# A nanobody against a halobacterial thioesterase

The nanobody covers two adjoining features of this thioesterase from Halobacteria: an exposed β-strand, whose backbone offers hydrogen bonds, and a largely polar loop leading into a helix. All structures and binding outcomes here come from computed predictions of the interface, not from measurement.

Target sequence: MTEFAYESKLDVRFRDLDPVGHVNNAVYATYCEQARIDYFQDALKVEGSDVNTVLANVEINYRKPIEGLGELTIALGVSEVGNTSFEMEYELSFEDEVVATASSVQVVIDPETKEPAPIPNEWRERIENFDI

Starting nanobody: QVQLVETGGGLVQPGGSLRLSCTASGYTFEDYVDNWVRQAPGKGLEWLSGITYDGITKYYVDSVKGRFTISRDNAKNTLYLQMNSLQPDDTAVYFCARGYRGGPYPEELDYWGQGTQVTVSS

The predicted pose of the binder on its target:
Amino acid sequence: MTEFAYESKLDVRFRDLDPVGHVNNAVYATYCEQARIDYFQDALKVEGSDVNTVLANVEINYRKPIEGLGELTIALGVSEVGNTSFEMEYELSFEDEVVATASSVQVVIDPETKEPAPIPNEWRERIENFDI
Amino acid sequence: QVQLVETGGGLVQPGGSLRLSCTASGYTFEDYVDNWVRQAPGKGLEWLSGITYDGITKYYVDSVKGRFTISRDNAKNTLYLQMNSLQPDDTAVYFCARGYRGGPYPEELDYWGQGTQVTVSS
Repeated sequence: MTEFAYESKLDVRFRDLDPVGHVNNAVYATYCEQARIDYFQDALKVEGSDVNTVLANVEINYRKPIEGLGELTIALGVSEVGNTSFEMEYELSFEDEVVATASSVQVVIDPETKEPAPIPNEWRERIENFDI
Repeated sequence: QVQLVETGGGLVQPGGSLRLSCTASGYTFEDYVDNWVRQAPGKGLEWLSGITYDGITKYYVDSVKGRFTISRDNAKNTLYLQMNSLQPDDTAVYFCARGYRGGPYPEELDYWGQGTQVTVSS
């Protein structure tokens, strides 16, 4: 996998900026979360309320600060698929420059038992046809 | 009183590894975002990495991605930085520092340790 097939776009809003005029660290994780929800809906055809996953890990790597209002483009996709978990990778761009990269690991949960559960087969098929 | 104490620095050959520790006292450790910052000889402060109170979300400057790993153990009030593939440019004094809101900018960190020296040289 050498490129992303899916992009989500969102606006950097005034409330996202700290008093110095930079996007706060915690907000980058929120951008990734929103993009992940968009991916589930658009690429996997799964409504956010039907997604039973928990985050096991998130890593965010800063390259360049976001200093102002404007459109953020988040390219993302699934990079690895396990039995009950999958890893996603993200590339965040602002004004046509990469400002950050990220990765996350999600674990699928059985809503009744609260235990890790296998990734649904239709998710596997859609991931394989879309990202890989 | 708030104290942060770094340990684990030293001399290492290029390509080597070190694990830094930072033990916190005098405050509720898990209420804050913890950070590692370094200062190379003759240079300014460089923020390297931060980690949320629960240890799930980890932030890195891109230049250390894949080589450095931040972690924390809230039961021991200890922050860690595992540094692999060290190179001469990593030579610096390394500080742990506490942040309230978790910005990646050193001037936003309110309490600092005294620092530990890391020297990468053959």

Residues are numbered sequentially along each chain, not by an antibody scheme. Binder Ile56, Lys58, Tyr60 and Asp62, from CDR2 and the following framework, pair their backbones with target Val58, Ile60 and Tyr62. CDR3 lies near target Asp18, His22 and Asn25. Each candidate is made from, and compared with, the working design, meaning the best so far.

## 1. R101E

With R101E, the binder is predicted to outperform the working design. Arg101 in CDR3 only grazes target Asn24, whereas glutamate forms a hydrogen bond with it. A carboxylate is a good acceptor for an asparagine amide, which plausibly explains the gain. Glu101 is carried forward.

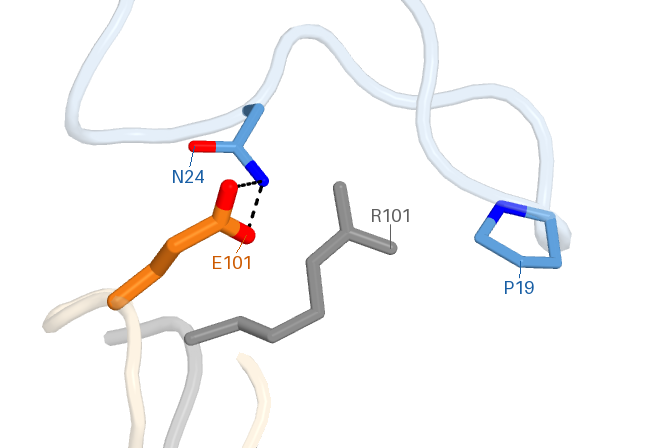
R101E beside target Pro19 and Asn24, with the old side chain gray, the new one orange and target residues blue. Each close-up shows one of several predicted models, with close polar atoms joined by dashes; the text follows the consensus of the predictions, so the two can differ.

## 2. T57V

If T57V is tested, it is expected to come out about level with the working design. This CDR2 substitution exchanges a hydroxyl for a methyl while keeping the branched shape, and both residues rest against target Val58. Thr57 stays.

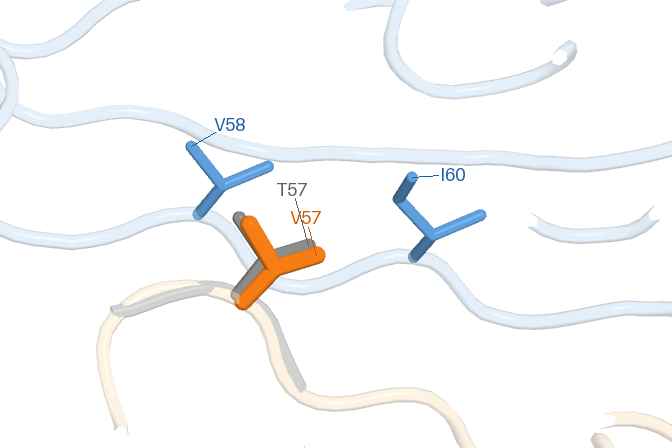
T57V beside target Val58 and Ile60.

## 3. Y59I

Y59I weakens predicted binding. Tyr59 in CDR2 lies against target Ile60 and Tyr62. Isoleucine keeps Ile60 and touches Asn25 but loses Tyr62, and binder Gly102 loses its backbone hydrogen bond to Asn25. The aromatic ring probably spans this surface better, and Tyr59 is kept.

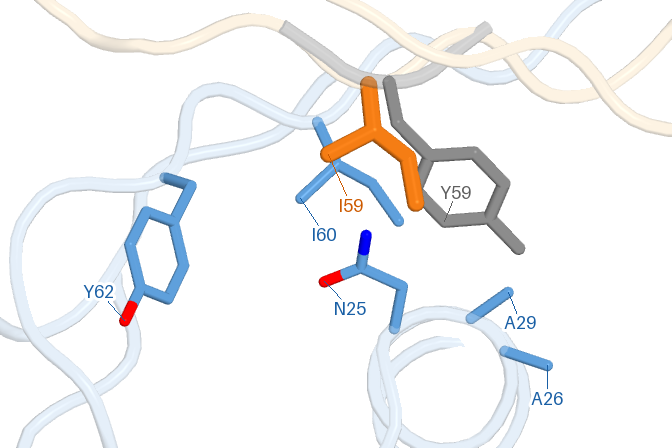
Y59I among target Asn25, Ile60 and Tyr62.

## 4. I56V, T57W and Y59W

With I56V, T57W and Y59W, the binder is predicted to fall far short of the working design. The original CDR2 residues contact target Asn57, Val58, Ile60 and Tyr62, but this candidate cannot be placed reliably on the target. Two tryptophans may crowd the paired strands, although no single substitution can be blamed. None is kept.

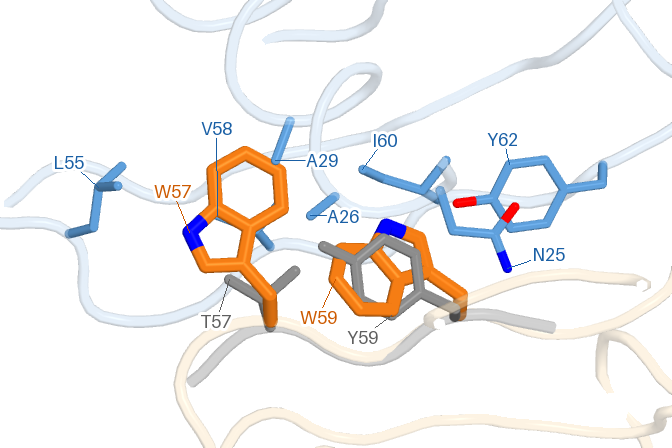
Y59W and T57W laid onto the earlier design's pose, near target Val58, Ile60 and Tyr62.

## 5. D31N, E101R and D110E

If D31N, E101R and D110E are tested together, they are expected to come out far behind the working design. Binder positions 31 (CDR1) and 110 (CDR3) have no lasting target contact before or after. Arg101 touches target Asn24 but lacks glutamate's hydrogen bond. That loss probably contributes, given candidate 1, though the other substitutions may also matter. All are dropped.

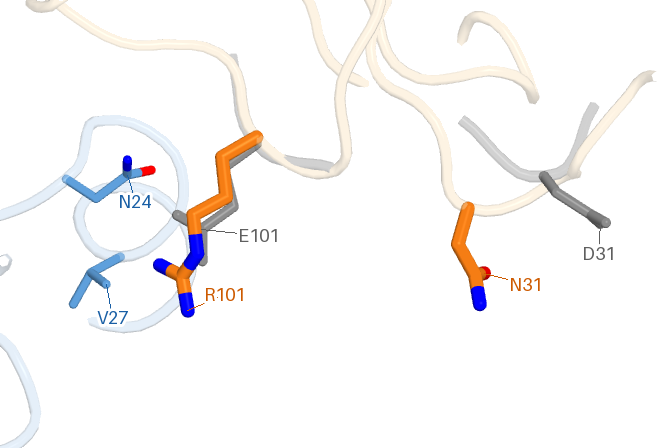
E101R and D31N, with target Asn24 and Val27.

## 6. E101F

E101F weakens modelled binding. Phenylalanine leans against target Asn24, but its ring cannot replace the carboxylate's hydrogen bond. Taken with arginine, this suggests that position 101 benefits from an acceptor more than from bulk. Glu101 stays.

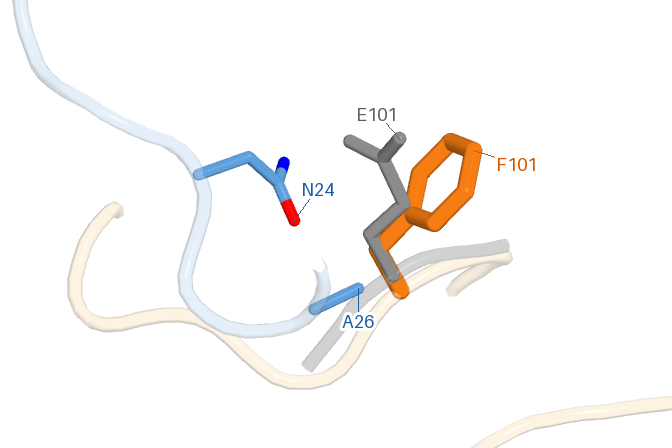
E101F beside target Asn24 and Ala26.

## 7. G102Y

With G102Y, the binder is predicted to underperform the working design. Gly102 in CDR3 makes a backbone hydrogen bond to target Asn25, while tyrosine loses it and only brushes Asn25 and Ala26. Having no side chain, glycine probably lets the loop approach more closely. It is retained.

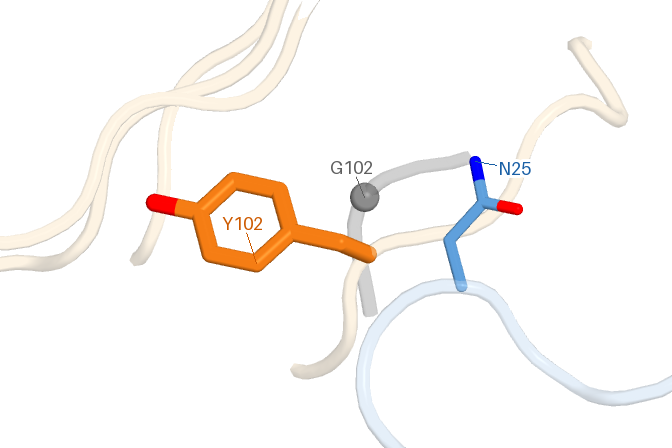
G102Y beside target Asn25.

## 8. V33I, Y105N and E108L

If V33I, Y105N and E108L are tested together, they are expected to come out ahead of the working design. Position 33 in CDR1 makes no consistent target contact with either residue. In CDR3, Tyr105 touches and hydrogen-bonds to target His22, whereas Asn105 sits against Val20. Leu108 rests on target Asp18, replacing a glutamate that held a like charge nearby.

Relief of that repulsion is a plausible benefit, but this candidate cannot apportion credit. There are apparent costs too: binder Glu101 now approaches Asp18, and binder Tyr59 loses contact with target Tyr62. All three substitutions are carried forward.

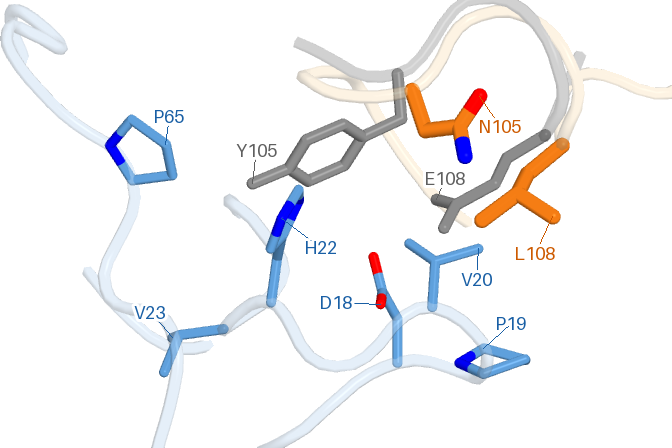
Y105N and E108L near target Asp18, Val20 and His22.

## 9. T57V

T57V now strengthens predicted binding. Valine touches target Val58 just as threonine does, but binder Gly103 gains a backbone hydrogen bond with target Asn25. The local contact does not explain why this differs from candidate 2, so the value of the substitution appears to depend on the rest of the binder. Val57 joins the working design.

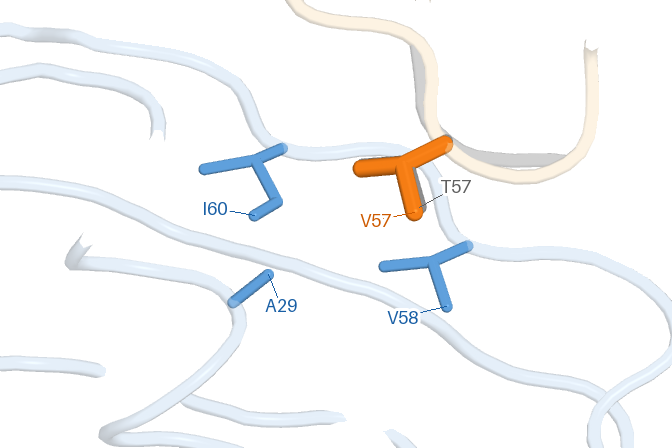
T57V beside target Ala29, Val58 and Ile60.

## 10. I56L, G103S and P104L

With I56L, G103S and P104L, the binder is computed to underperform the working design. Leu56 keeps isoleucine's strand contacts and adds target Ala56. In CDR3, Ser103 trades the backbone bond with target Asn25 for a hydrogen bond to Asp18, while binder Asn105 loses its own bond to Asp18. Leu104 leaves target His22 for Asn25, Tyr62 and Pro65.

Replacing both glycine and proline may reshape the loop at a cost that the new contacts do not repay. None is kept.

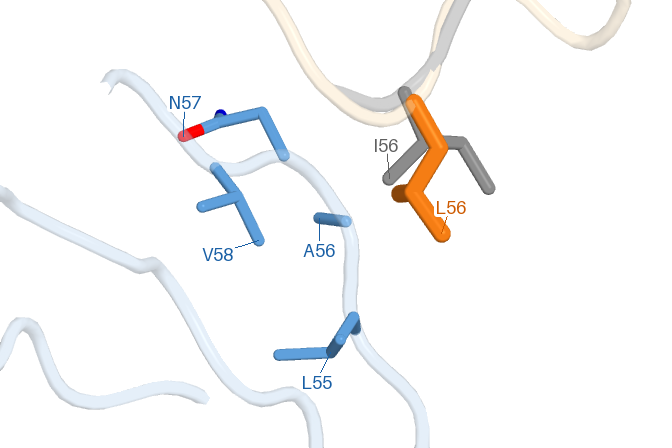
I56L beside target Leu55, Ala56, Asn57 and Val58.

## 11. K58H, Y59R and G103D

If K58H, Y59R and G103D are tested together, they are expected to come out far behind the working design. Binder Lys58 and Tyr59 normally engage the target strand, and Gly103 bonds to target Asn25. No dependable binding arrangement emerges for the candidate, so the cause is unresolved, though disturbing both patches at once may be too much. The working design stands.

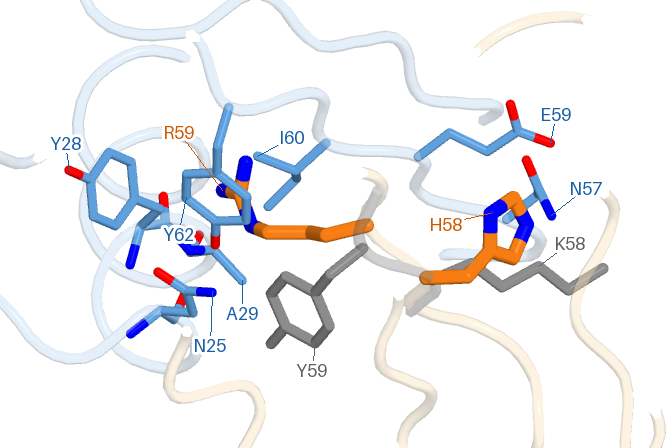
Y59R and K58H laid onto the earlier design's pose, near target Asn25, Glu59, Ile60 and Tyr62.

## 12. N105Y

N105Y weakens predicted binding. In the working design, Asn105 hydrogen-bonds to target Asp18 and His22 and touches Val20. Tyrosine engages only His22, which binder Pro104 no longer touches, and a new bond from binder Lys65 to target Thr101 does not compensate. This reversal isolates one part of candidate 8 and suggests that a compact amide suits the polar loop better. Asn105 stays.

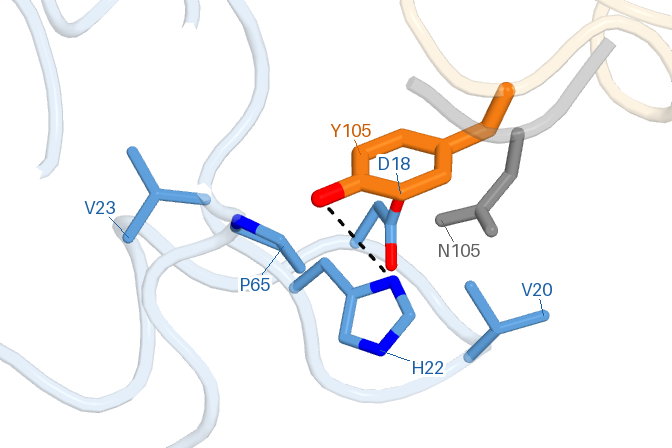
N105Y among target Asp18, Val20 and His22.

## 13. K58Q

With K58Q, the binder is predicted to underperform the working design by a wide margin. Glutamine keeps the backbone bonds to target Val58 and Ile60 and adds a hydrogen bond to Asn57. Binder Tyr60 and Lys65 also gain contacts, but binder Tyr59, Gly103 and Pro104 lose theirs with target Ala26, Asn25 and His22, respectively.

Lysine's charge may complement nearby target Glu59, although no salt bridge is seen and the local contacts do not explain so large a drop. Lys58 is retained.

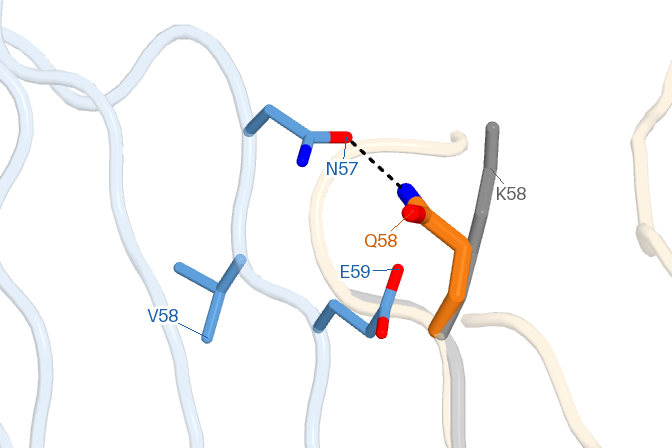
K58Q beside target Asn57, Val58 and Glu59.

## 14. I56F, E101N and G103Y

If I56F, E101N and G103Y are tested together, they are expected to trail the working design by far. The original residues hold the target strand, Asn24 and Asn25, respectively, while the candidate's placement is too uncertain to assign contacts. The added rings may obstruct close backbone approach, but their effects cannot be separated from that of E101N. All are dropped.

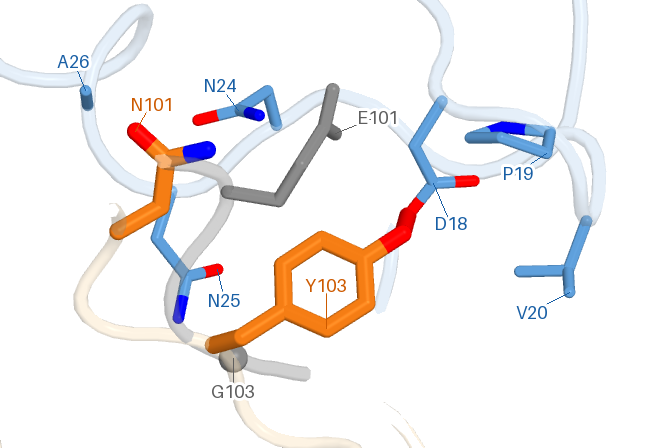
G103Y and E101N near target Asp18, Asn24 and Asn25.

## 15. K58Y

K58Y greatly weakens predicted binding. Lys58 pairs with target Val58 and Ile60, whereas the tyrosine candidate finds no convincing position on the target. Together with K58Q, this suggests that the lysine side chain matters even though its hydrogen bonds run through the backbone. Lys58 stays.

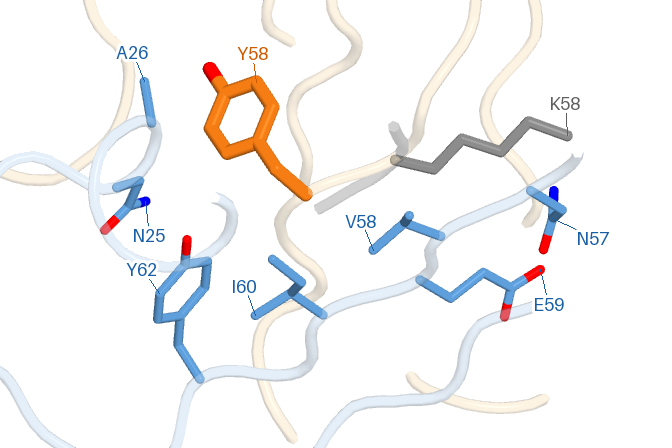
K58Y laid onto the earlier design's pose, near target Asn57, Val58, Glu59 and Ile60.

## 16. L108Y

With L108Y, the binder is predicted to underperform the working design. Leucine rests on target Asp18, while tyrosine meets Val20 instead. Binder Ile56, Gly103 and Pro104 also lose contacts with target Leu55, Asn25 and His22, respectively, so the larger side chain may shift how the nanobody sits. Leu108 is kept.

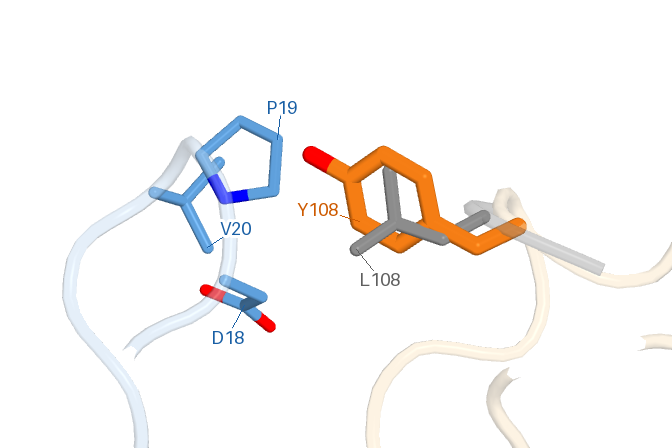
L108Y beside target Asp18, Pro19 and Val20.

## What this target wants from a binder

The best design is candidate 9, carrying V33I, T57V, R101E, Y105N and E108L. It is predicted to bind far better than the start, with moderate confidence in the modelled interface.

Final nanobody: QVQLVETGGGLVQPGGSLRLSCTASGYTFEDYIDNWVRQAPGKGLEWLSGITYDGIVKYYVDSVKGRFTISRDNAKNTLYLQMNSLQPDDTAVYFCARGYEGGPNPELLDYWGQGTQVTVSS

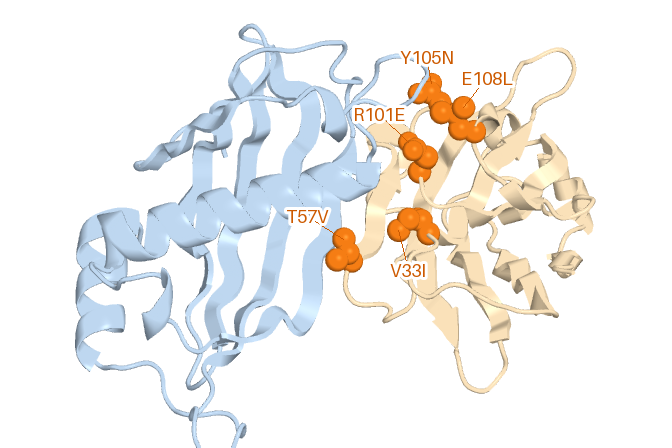
The final complex, with the target pale blue, the binder pale orange and side chains that differ from the start as orange spheres.

Along the target strand, the predictions favor backbone pairing through binder positions 56, 58, 60 and 62, with lysine at 58, tyrosine at 59 and, in the final context, valine at 57. Binder Trp47 rests against target Tyr62, and binder Asp62 forms a salt bridge with target Arg63, though neither is varied here.

In CDR3, they favor a hydrogen-bond acceptor at 101 for target Asn24, glycine at 102, and a small amide at 105 for target Asp18 and His22. Leucine is preferred to tyrosine at 108. Keeping Gly103 and Pro104 and avoiding an acid at 108 also look useful, but that evidence comes only from combined substitutions.

The predictions disfavor replacing Lys58 and placing aromatic rings at 101, 102, 105 or 108. Overall, they favor side chains that let the binder hold the strand and the loop at the same time.